Tuning a nanobody against a Rhodobacterales L,D-transpeptidase

An asparagine stands out on the strands of this Rhodobacterales L,D-transpeptidase, offering a polar anchor beside a stretch of isoleucine, valine and tyrosine. Our binder is a nanobody modelled against that surface. However plausible they look, the structures and binding effects here are all predictions, not measurements.

Target sequence: MDEIIIAVVDKSDQKLHLYENGLKKYSWEVSTARKGKVTPTGTWNAQWLSKHHKSSIYNNAPMPYSIFYHGNFAIHGTDQISRLGMPASSGCVRLHPENAAVLYAMVEQVGKSNFAVRVID

Starting nanobody: QVQLVESGGGLVQAGGSLRLSCAASGSISDILITGWYRQAPGKQRELVATILAPTGIKYADSVKGRFTISRDNAKNTVYLQMNSLKPEDTAVYYCRHGVFQGLRFKTYWGQGTQVTVSS

Here is the predicted structure of the unmutated complex.
């Protein structure tokens, strides 16, 4: 069975709604950019994946299960779980690490060109 | 609402080519996924080719290398170029658009266009 995965990041409610073949499968809390930073709106496919990523921009901060979709912007896990559900990042889309692991595995299975991220206001 | 109109089907000899078009009418500005499906007599509808915005393209194994999907955003039209046609490609071909309205996923289907490939 060929699968297509769509992650809709809704900045207004700080949630990622995950669709598998058009059917909503998960709704996870996220953190997008805090005041003074930006998580750009748009639609992108995954560009590259990095399971144990460290941010070269932010002093090697861990970014487990990173899915890069637009330049330096990624969906990734975070250990700052208490901040999920509110804007707290420097621009990336932060997920609970367990949810980031699930998403990462799904994207690996379907392939990068069968995954899209849509960020909306 | 959105209406999808397929064209370009017909009768063609094996080895020939056809180009299907799917023109969308109505207010569409936010197509996330679009594609072509087909249904042969007595079979289930199957995926042929899809474009997942912006550049994710997927083909069924049976058509790879022979069929090409493309999209003209200015015309809100999706094409399926079908080359090296085989009798096994005989089916009704349907286009599909998937659009999010907020958090709701809405799917629109065309009425279908018949493709018949003779030996």
């Amino acid at each position: 069975m060929d699968e297509i995965i769509i992650a809709v990041v809704d900045k207004s409610d700080q949630k990622l709604h995950l669709y598998e073949n058009g059917l909503k499968k998960y709704s996870w809390e996220v953190s997008t950019a805090r005041k003074g930073k930006v998580t750009p709106t748009g639609t992108w496919n995954a560009q590259w994946l990095s399971k144990h990523h460290k941010s070269s921009i932010y002093n090697n901060a861990p970014m487990p299960y990173s899915i890069f979709y637009h330049g330096n912007f990624a969906i990734h896990g975070t250990d700052q779980i208490s901040r999920l559900g509110m804007p707290a990042s420097s621009g990336c889309v932060r997920l609970h690490p367990e949810n980031a692991a699930v998403l990462y595995a799904m994207v690996e299975q379907v392939g990068k060109s069968n995954f899209a991220v849509r960020v909306i206001d | 609402q959105v209406q999808l109109v397929e064209s370009g089907g017909g009768l063609v000899q094996a080895g020939g080519s056809l180009r299907l078009s799917c023109a969308a009418s109505g207010s569409i500005s936010d197509i996330l996924i679009t594609g072509w499906y087909r249904q042969a007599p007595g079979k289930q509808r199957e995926l042929v080719a899809t474009i997942l915005a912006p550049t994710g393209i997927k083909y069924a194994d049976s058509v790879k290398g022979r069929f090409t999907i493309s999209r003209d955003n200015a015309k809100n039209t999706v094409y399926l170029q079908m080359n090296s046609l085989k009798p096994e490609d005989t089916a009704v071909y349907y286009c599909r658009h998937g659009v999010f309205q907020g958090l709701r996923f809405k799917t629109y289907w065309g009425q279908g266009t018949q493709v018949t490939v003779s030996s």

Numbering is sequential along each chain, with no antibody scheme. Initially, CDR2 hydrogen-bonds to that asparagine, target N45, CDR1 covers target I4 and I6 and forms a salt bridge with R118, and CDR3 lies over target V8, H17 and Y19. Each mutant changes the nanobody and is compared with the parent sequence, the best design up to that point.

L32R, in CDR1, is computed to be unfavorable. The leucine rests on target I6, whereas the arginine mutant has no reliable pose. A positive charge probably sits poorly against that hydrocarbon, with target R118 nearby.

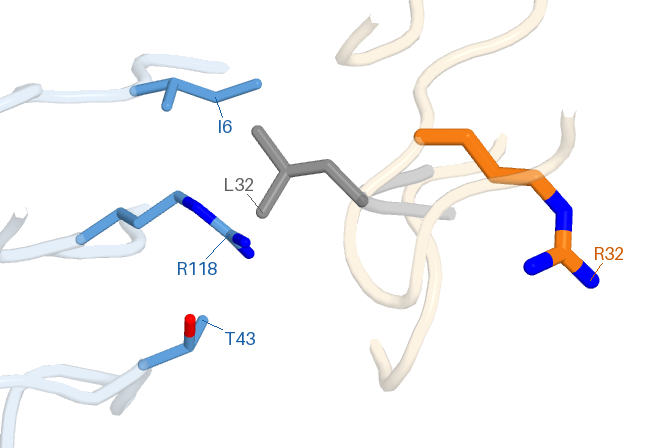
L32R beside target I6, T43 and R118, with the old side chain gray, the new one orange and target residues blue. Only one of the repeated predictions is pictured each time, with dashes for its possible hydrogen bonds; only those that persist from model to model count as bonds in the text.

F105T, in CDR3, leaves predicted binding about the same. The phenylalanine lies against target G22, while threonine only grazes G22 and Y19. The ring seems to contribute little, though the parent sequence retains it.

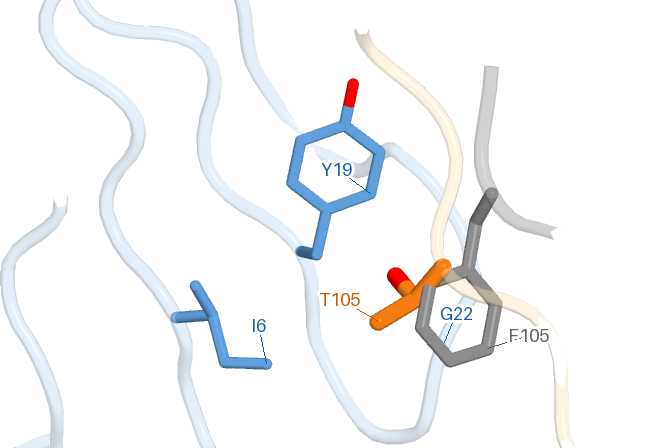
F105T with target I6, Y19 and G22.

Together, L52M and K58R in CDR2 are computed to be neutral. In the parent sequence, L52 nestles among target I4, I6, N114, F115 and A116, and K58 makes a salt bridge with target D2. Both changes conserve the chemistry, but the mutant's pose is too uncertain to show whether those contacts survive. The pair is not adopted.

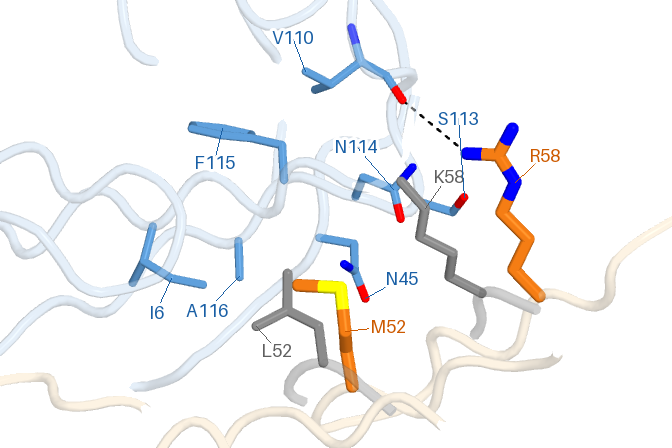
L52M and K58R with target I6, N45, N114, F115 and A116.

L32I is predicted to strengthen binding. Isoleucine keeps the contact with target I6 and adds one with R118, and the backbone of nanobody L52 gains a hydrogen bond to target N45. Branching nearer the backbone may fit this spot more snugly without giving up hydrophobicity. This becomes the parent sequence.

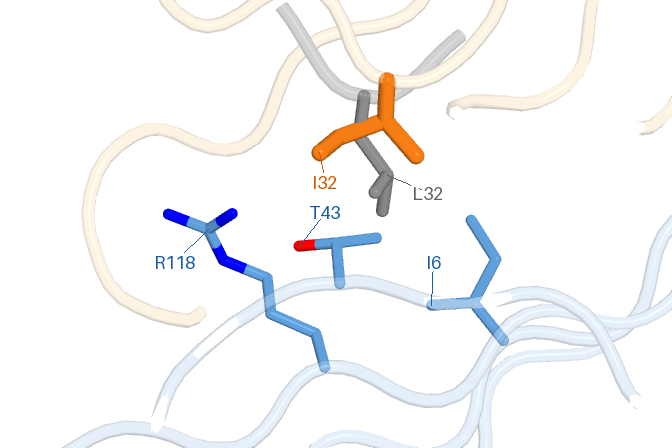
L32I with target I6, T43 and R118.

K58R on its own gives a predicted loss. The lysine now only brushes target D2 and N114, and the arginine mutant cannot be placed with confidence. The contacts do not explain the loss, and lysine stays.

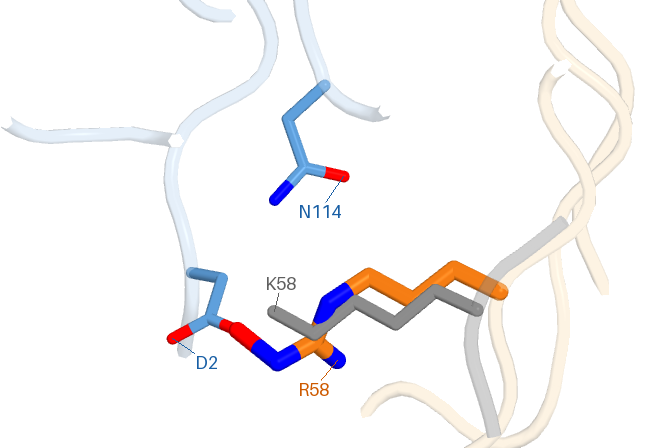
K58R with target D2 and N114.

I32F with K58E is computed to be strongly unfavorable, and no dependable pose emerges. A phenyl ring may crowd the place where isoleucine meets target I6 and R118, and glutamate could be repelled by target D2. Either could be responsible.

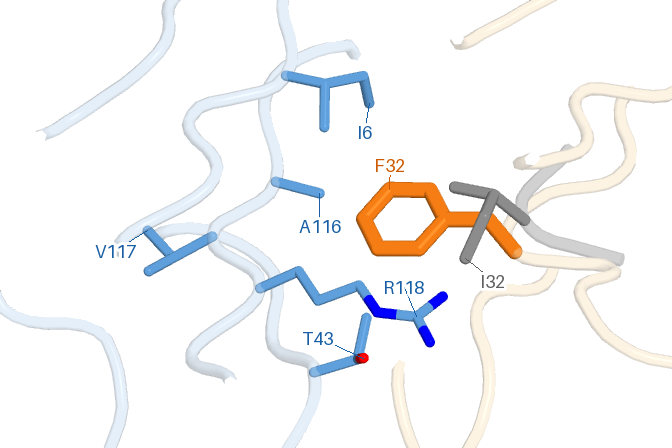
I32F with target I6, T43, A116 and R118.

Pairing K58R with R104E, in CDR3, brings a large predicted gain. R58 settles against target D2, which the lysine scarcely reached. R104 only skimmed target Y19, and E104 has no persistent contact. Meanwhile nanobody I32 loses target R118, and L52 loses its bond to target N45.

Since K58R alone is unfavorable in the same parent sequence, R104E makes the difference, at least alongside R58. The contacts do not say why, though altered charge balance or loop conformation is possible. Both changes are carried forward.

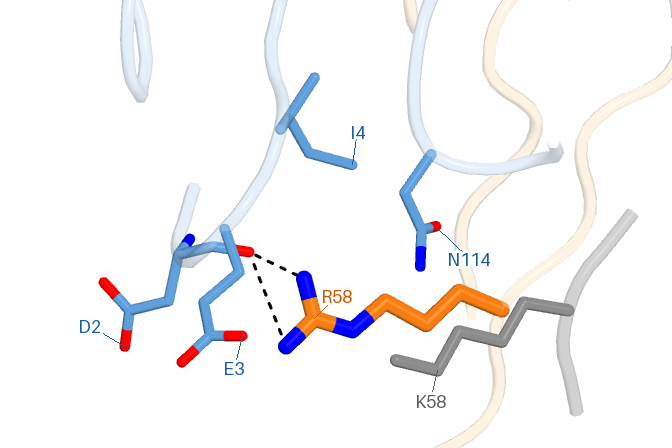
K58R with target D2, E3, I4 and N114.

I28V in CDR1 with A53G in CDR2 is computed to be favorable. Neither residue at 28 steadily touches the target. Glycine gives up alanine's backbone hydrogen bond to target N45, and nanobody P54 loses contact with N45 too. In exchange, nanobody L52 recovers its bond to N45, and I32 reaches target T43 and R118. The loops may be settling more comfortably, although neither change can be credited alone. Both join the parent sequence.

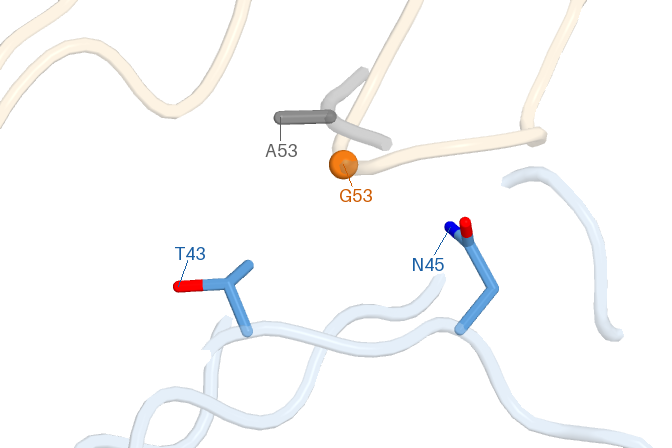
A53G with target T43 and N45.

G56Y in CDR2 with G102F in CDR3 is predicted to weaken binding sharply. The G56 backbone bonds to target N45, while G102 has no lasting contact. The mutant has no trustworthy pose, so I can only suggest that a ring at either position causes crowding or disfavors a turn that glycine allows.

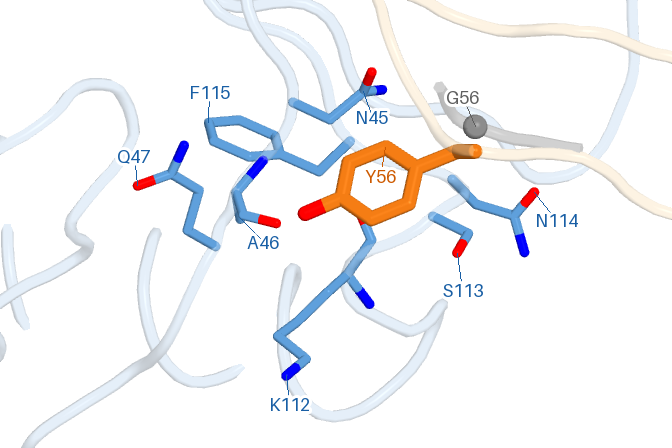
G56Y, with the mutant laid onto the earlier design's pose, near target N45, A46, Q47 and N114.

G56D with L103F gives a large predicted loss, again without a well-defined pose. In CDR3, L103 lies on target V8 and H17 and bonds through its backbone to Y19, and phenylalanine may be too bulky there. The loss of G56 is also suspect, being shared with the previous mutant, but it is never tested alone.

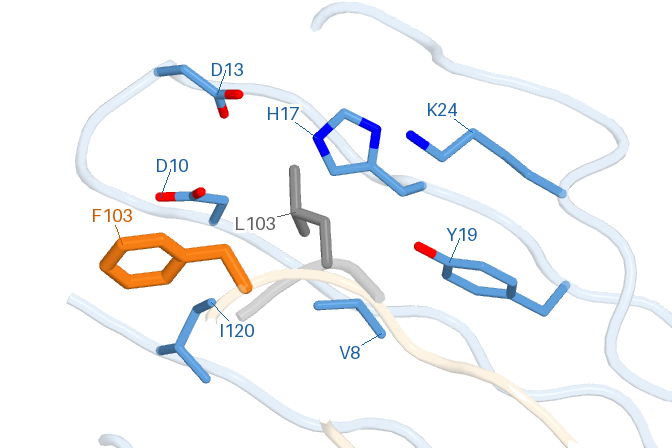
L103F with target V8, H17, Y19 and I120.

S29D, in CDR1, makes no appreciable difference to predicted binding. Serine and aspartate alike only graze target R118, so the added charge apparently finds no firm partner. Serine stays.

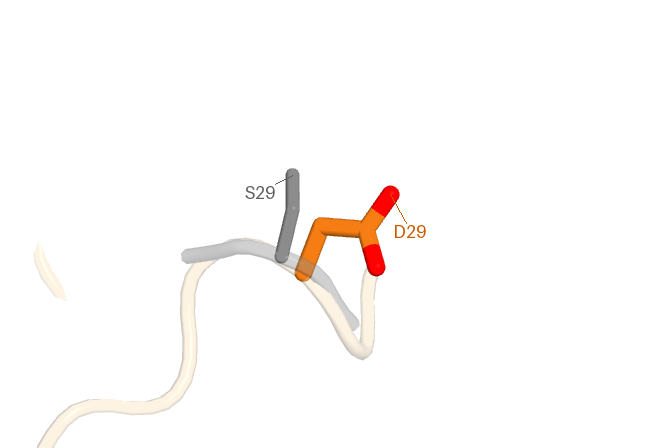
S29D, with no target residue close enough to be drawn.

I32A with L103A is computed to be very unfavorable. A32 loses isoleucine's hold on target I6, T43 and R118. A103 only skims target V8, H17 and their neighbors, and the backbone bond to Y19 disappears. Nanobody F105 picks up target I6, which evidently does not compensate. Lost hydrophobic packing is the likely cost, though its division between the positions is unknown.

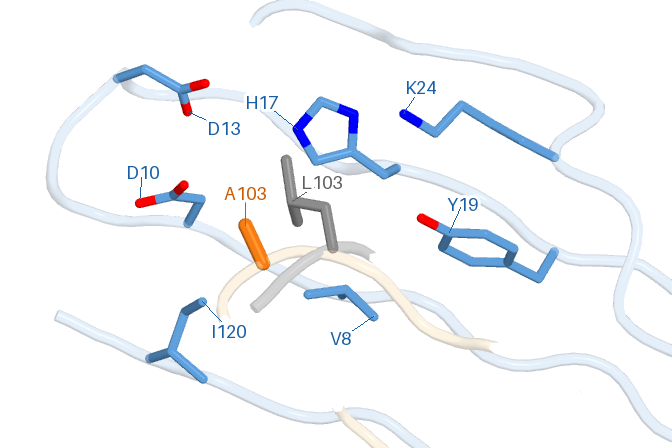
L103A with target V8, D10, H17, Y19 and I120.

G53H with R96Q, in CDR3, is predicted to weaken binding. Histidine leans on target T43 and makes a backbone hydrogen bond to N45, both of which glycine hardly touched. Glutamine, however, loses arginine's contact with target M1. That loss, or strain from enlarging residue 53, may outweigh the new contacts.

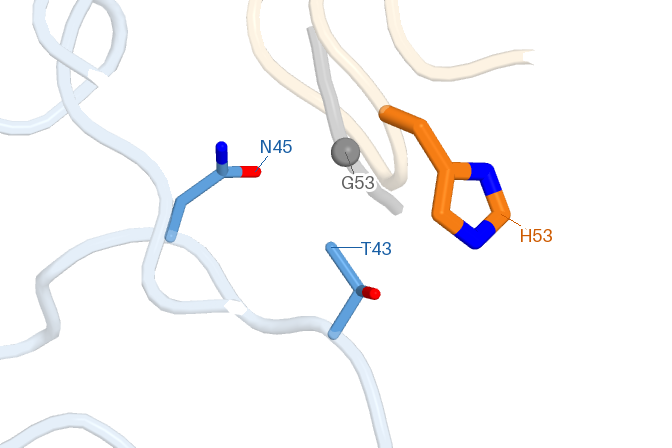
G53H with target T43 and N45.

F100Y with E104D, both in CDR3, produces a large predicted loss. Tyrosine retains the phenylalanine's contacts with target I6, V8 and Y19 but not R118, and nanobody L103 slips off target V8. Either acid at 104 only brushes target Y19. A hydroxyl may be awkward in this nonpolar patch, or the shorter acid may disturb the loop.

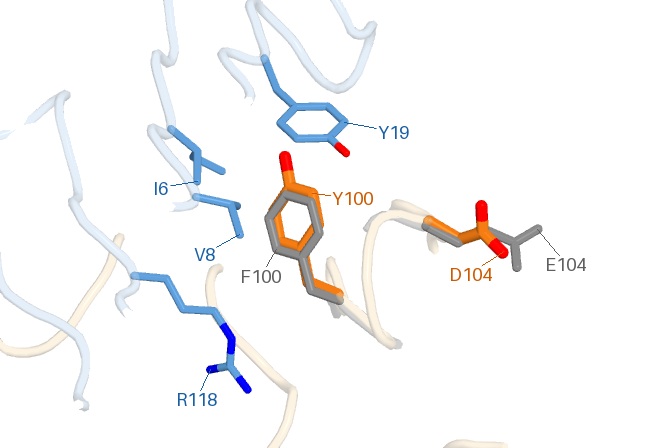
F100Y and E104D with target I6, V8, Y19 and R118.

T55S, in CDR2, is computed to be neutral. Serine preserves both the backbone and the side-chain hydrogen bonding to target N45, suggesting that threonine's methyl group is dispensable. The parent sequence keeps threonine.

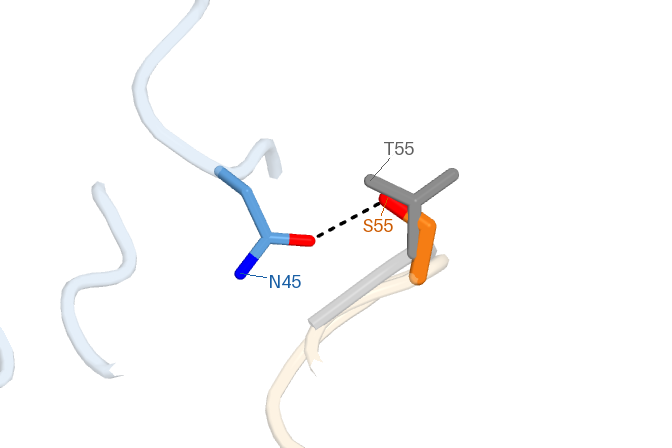
T55S with target N45.

I33S in CDR1 with P54D in CDR2 is computed to be unfavorable. Serine abandons isoleucine's packing against target M1 and I4. Aspartate keeps proline's contact with target W44, loses T43 and adds hydrogen bonding to N45. The new polar contacts apparently do not repay the lost packing or proline's rigidity.

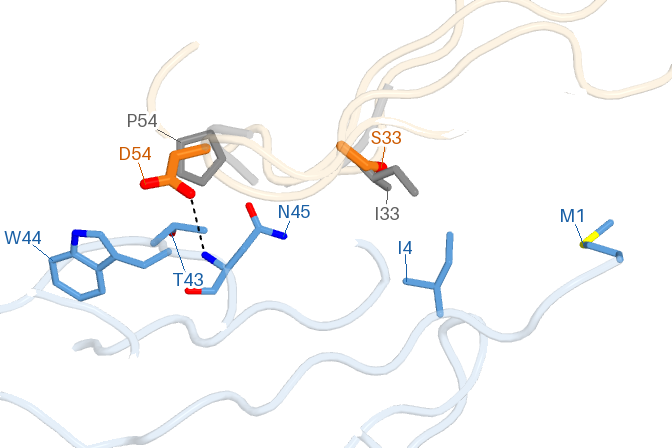
P54D and I33S with target M1, I4, T43, W44 and N45.

The best design overall therefore carries I28V, L32I, A53G, K58R and R104E. It shows a large predicted gain over the start, and its interface is modelled with confidence.

Final nanobody: QVQLVESGGGLVQAGGSLRLSCAASGSVSDIIITGWYRQAPGKQRELVATILGPTGIRYADSVKGRFTISRDNAKNTVYLQMNSLKPEDTAVYYCRHGVFQGLEFKTYWGQGTQVTVSS

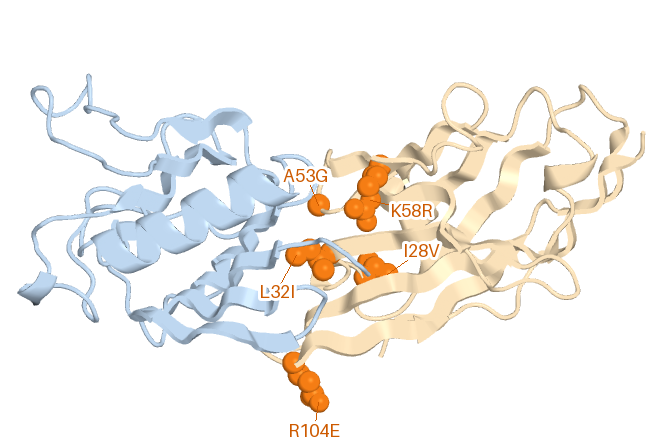
The final complex, with the target pale blue, the nanobody pale orange and side chains that differ from the start as orange spheres.

For this target, the predictions favor well-fitted hydrophobic side chains over the strands: nanobody I32 on target I6, I33 on M1 and I4, L52 among I4, I6 and F115, F100 across I6, V8 and Y19, and L103 on V8 and H17. Only position 32 is probed alone among these, and it prefers isoleucine to leucine or arginine. Target N45 is met by backbone hydrogen bonds from nanobody L52, T55 and G56, and by a small hydroxyl side chain at 55.

Around that core, the favored design has nanobody D30 paired with target R118, P54 against W44, R96 against M1, and R58 bonded to the backbone of D2, with R58 favored only in company with E104. Nanobody positions 29 and 105 tolerate the changes tried. The predictions argue against a positive charge at 32 and, on the weaker evidence of paired changes, against shrinking or enlarging 32 and 103, replacing G56, or making 33 and 100 more polar.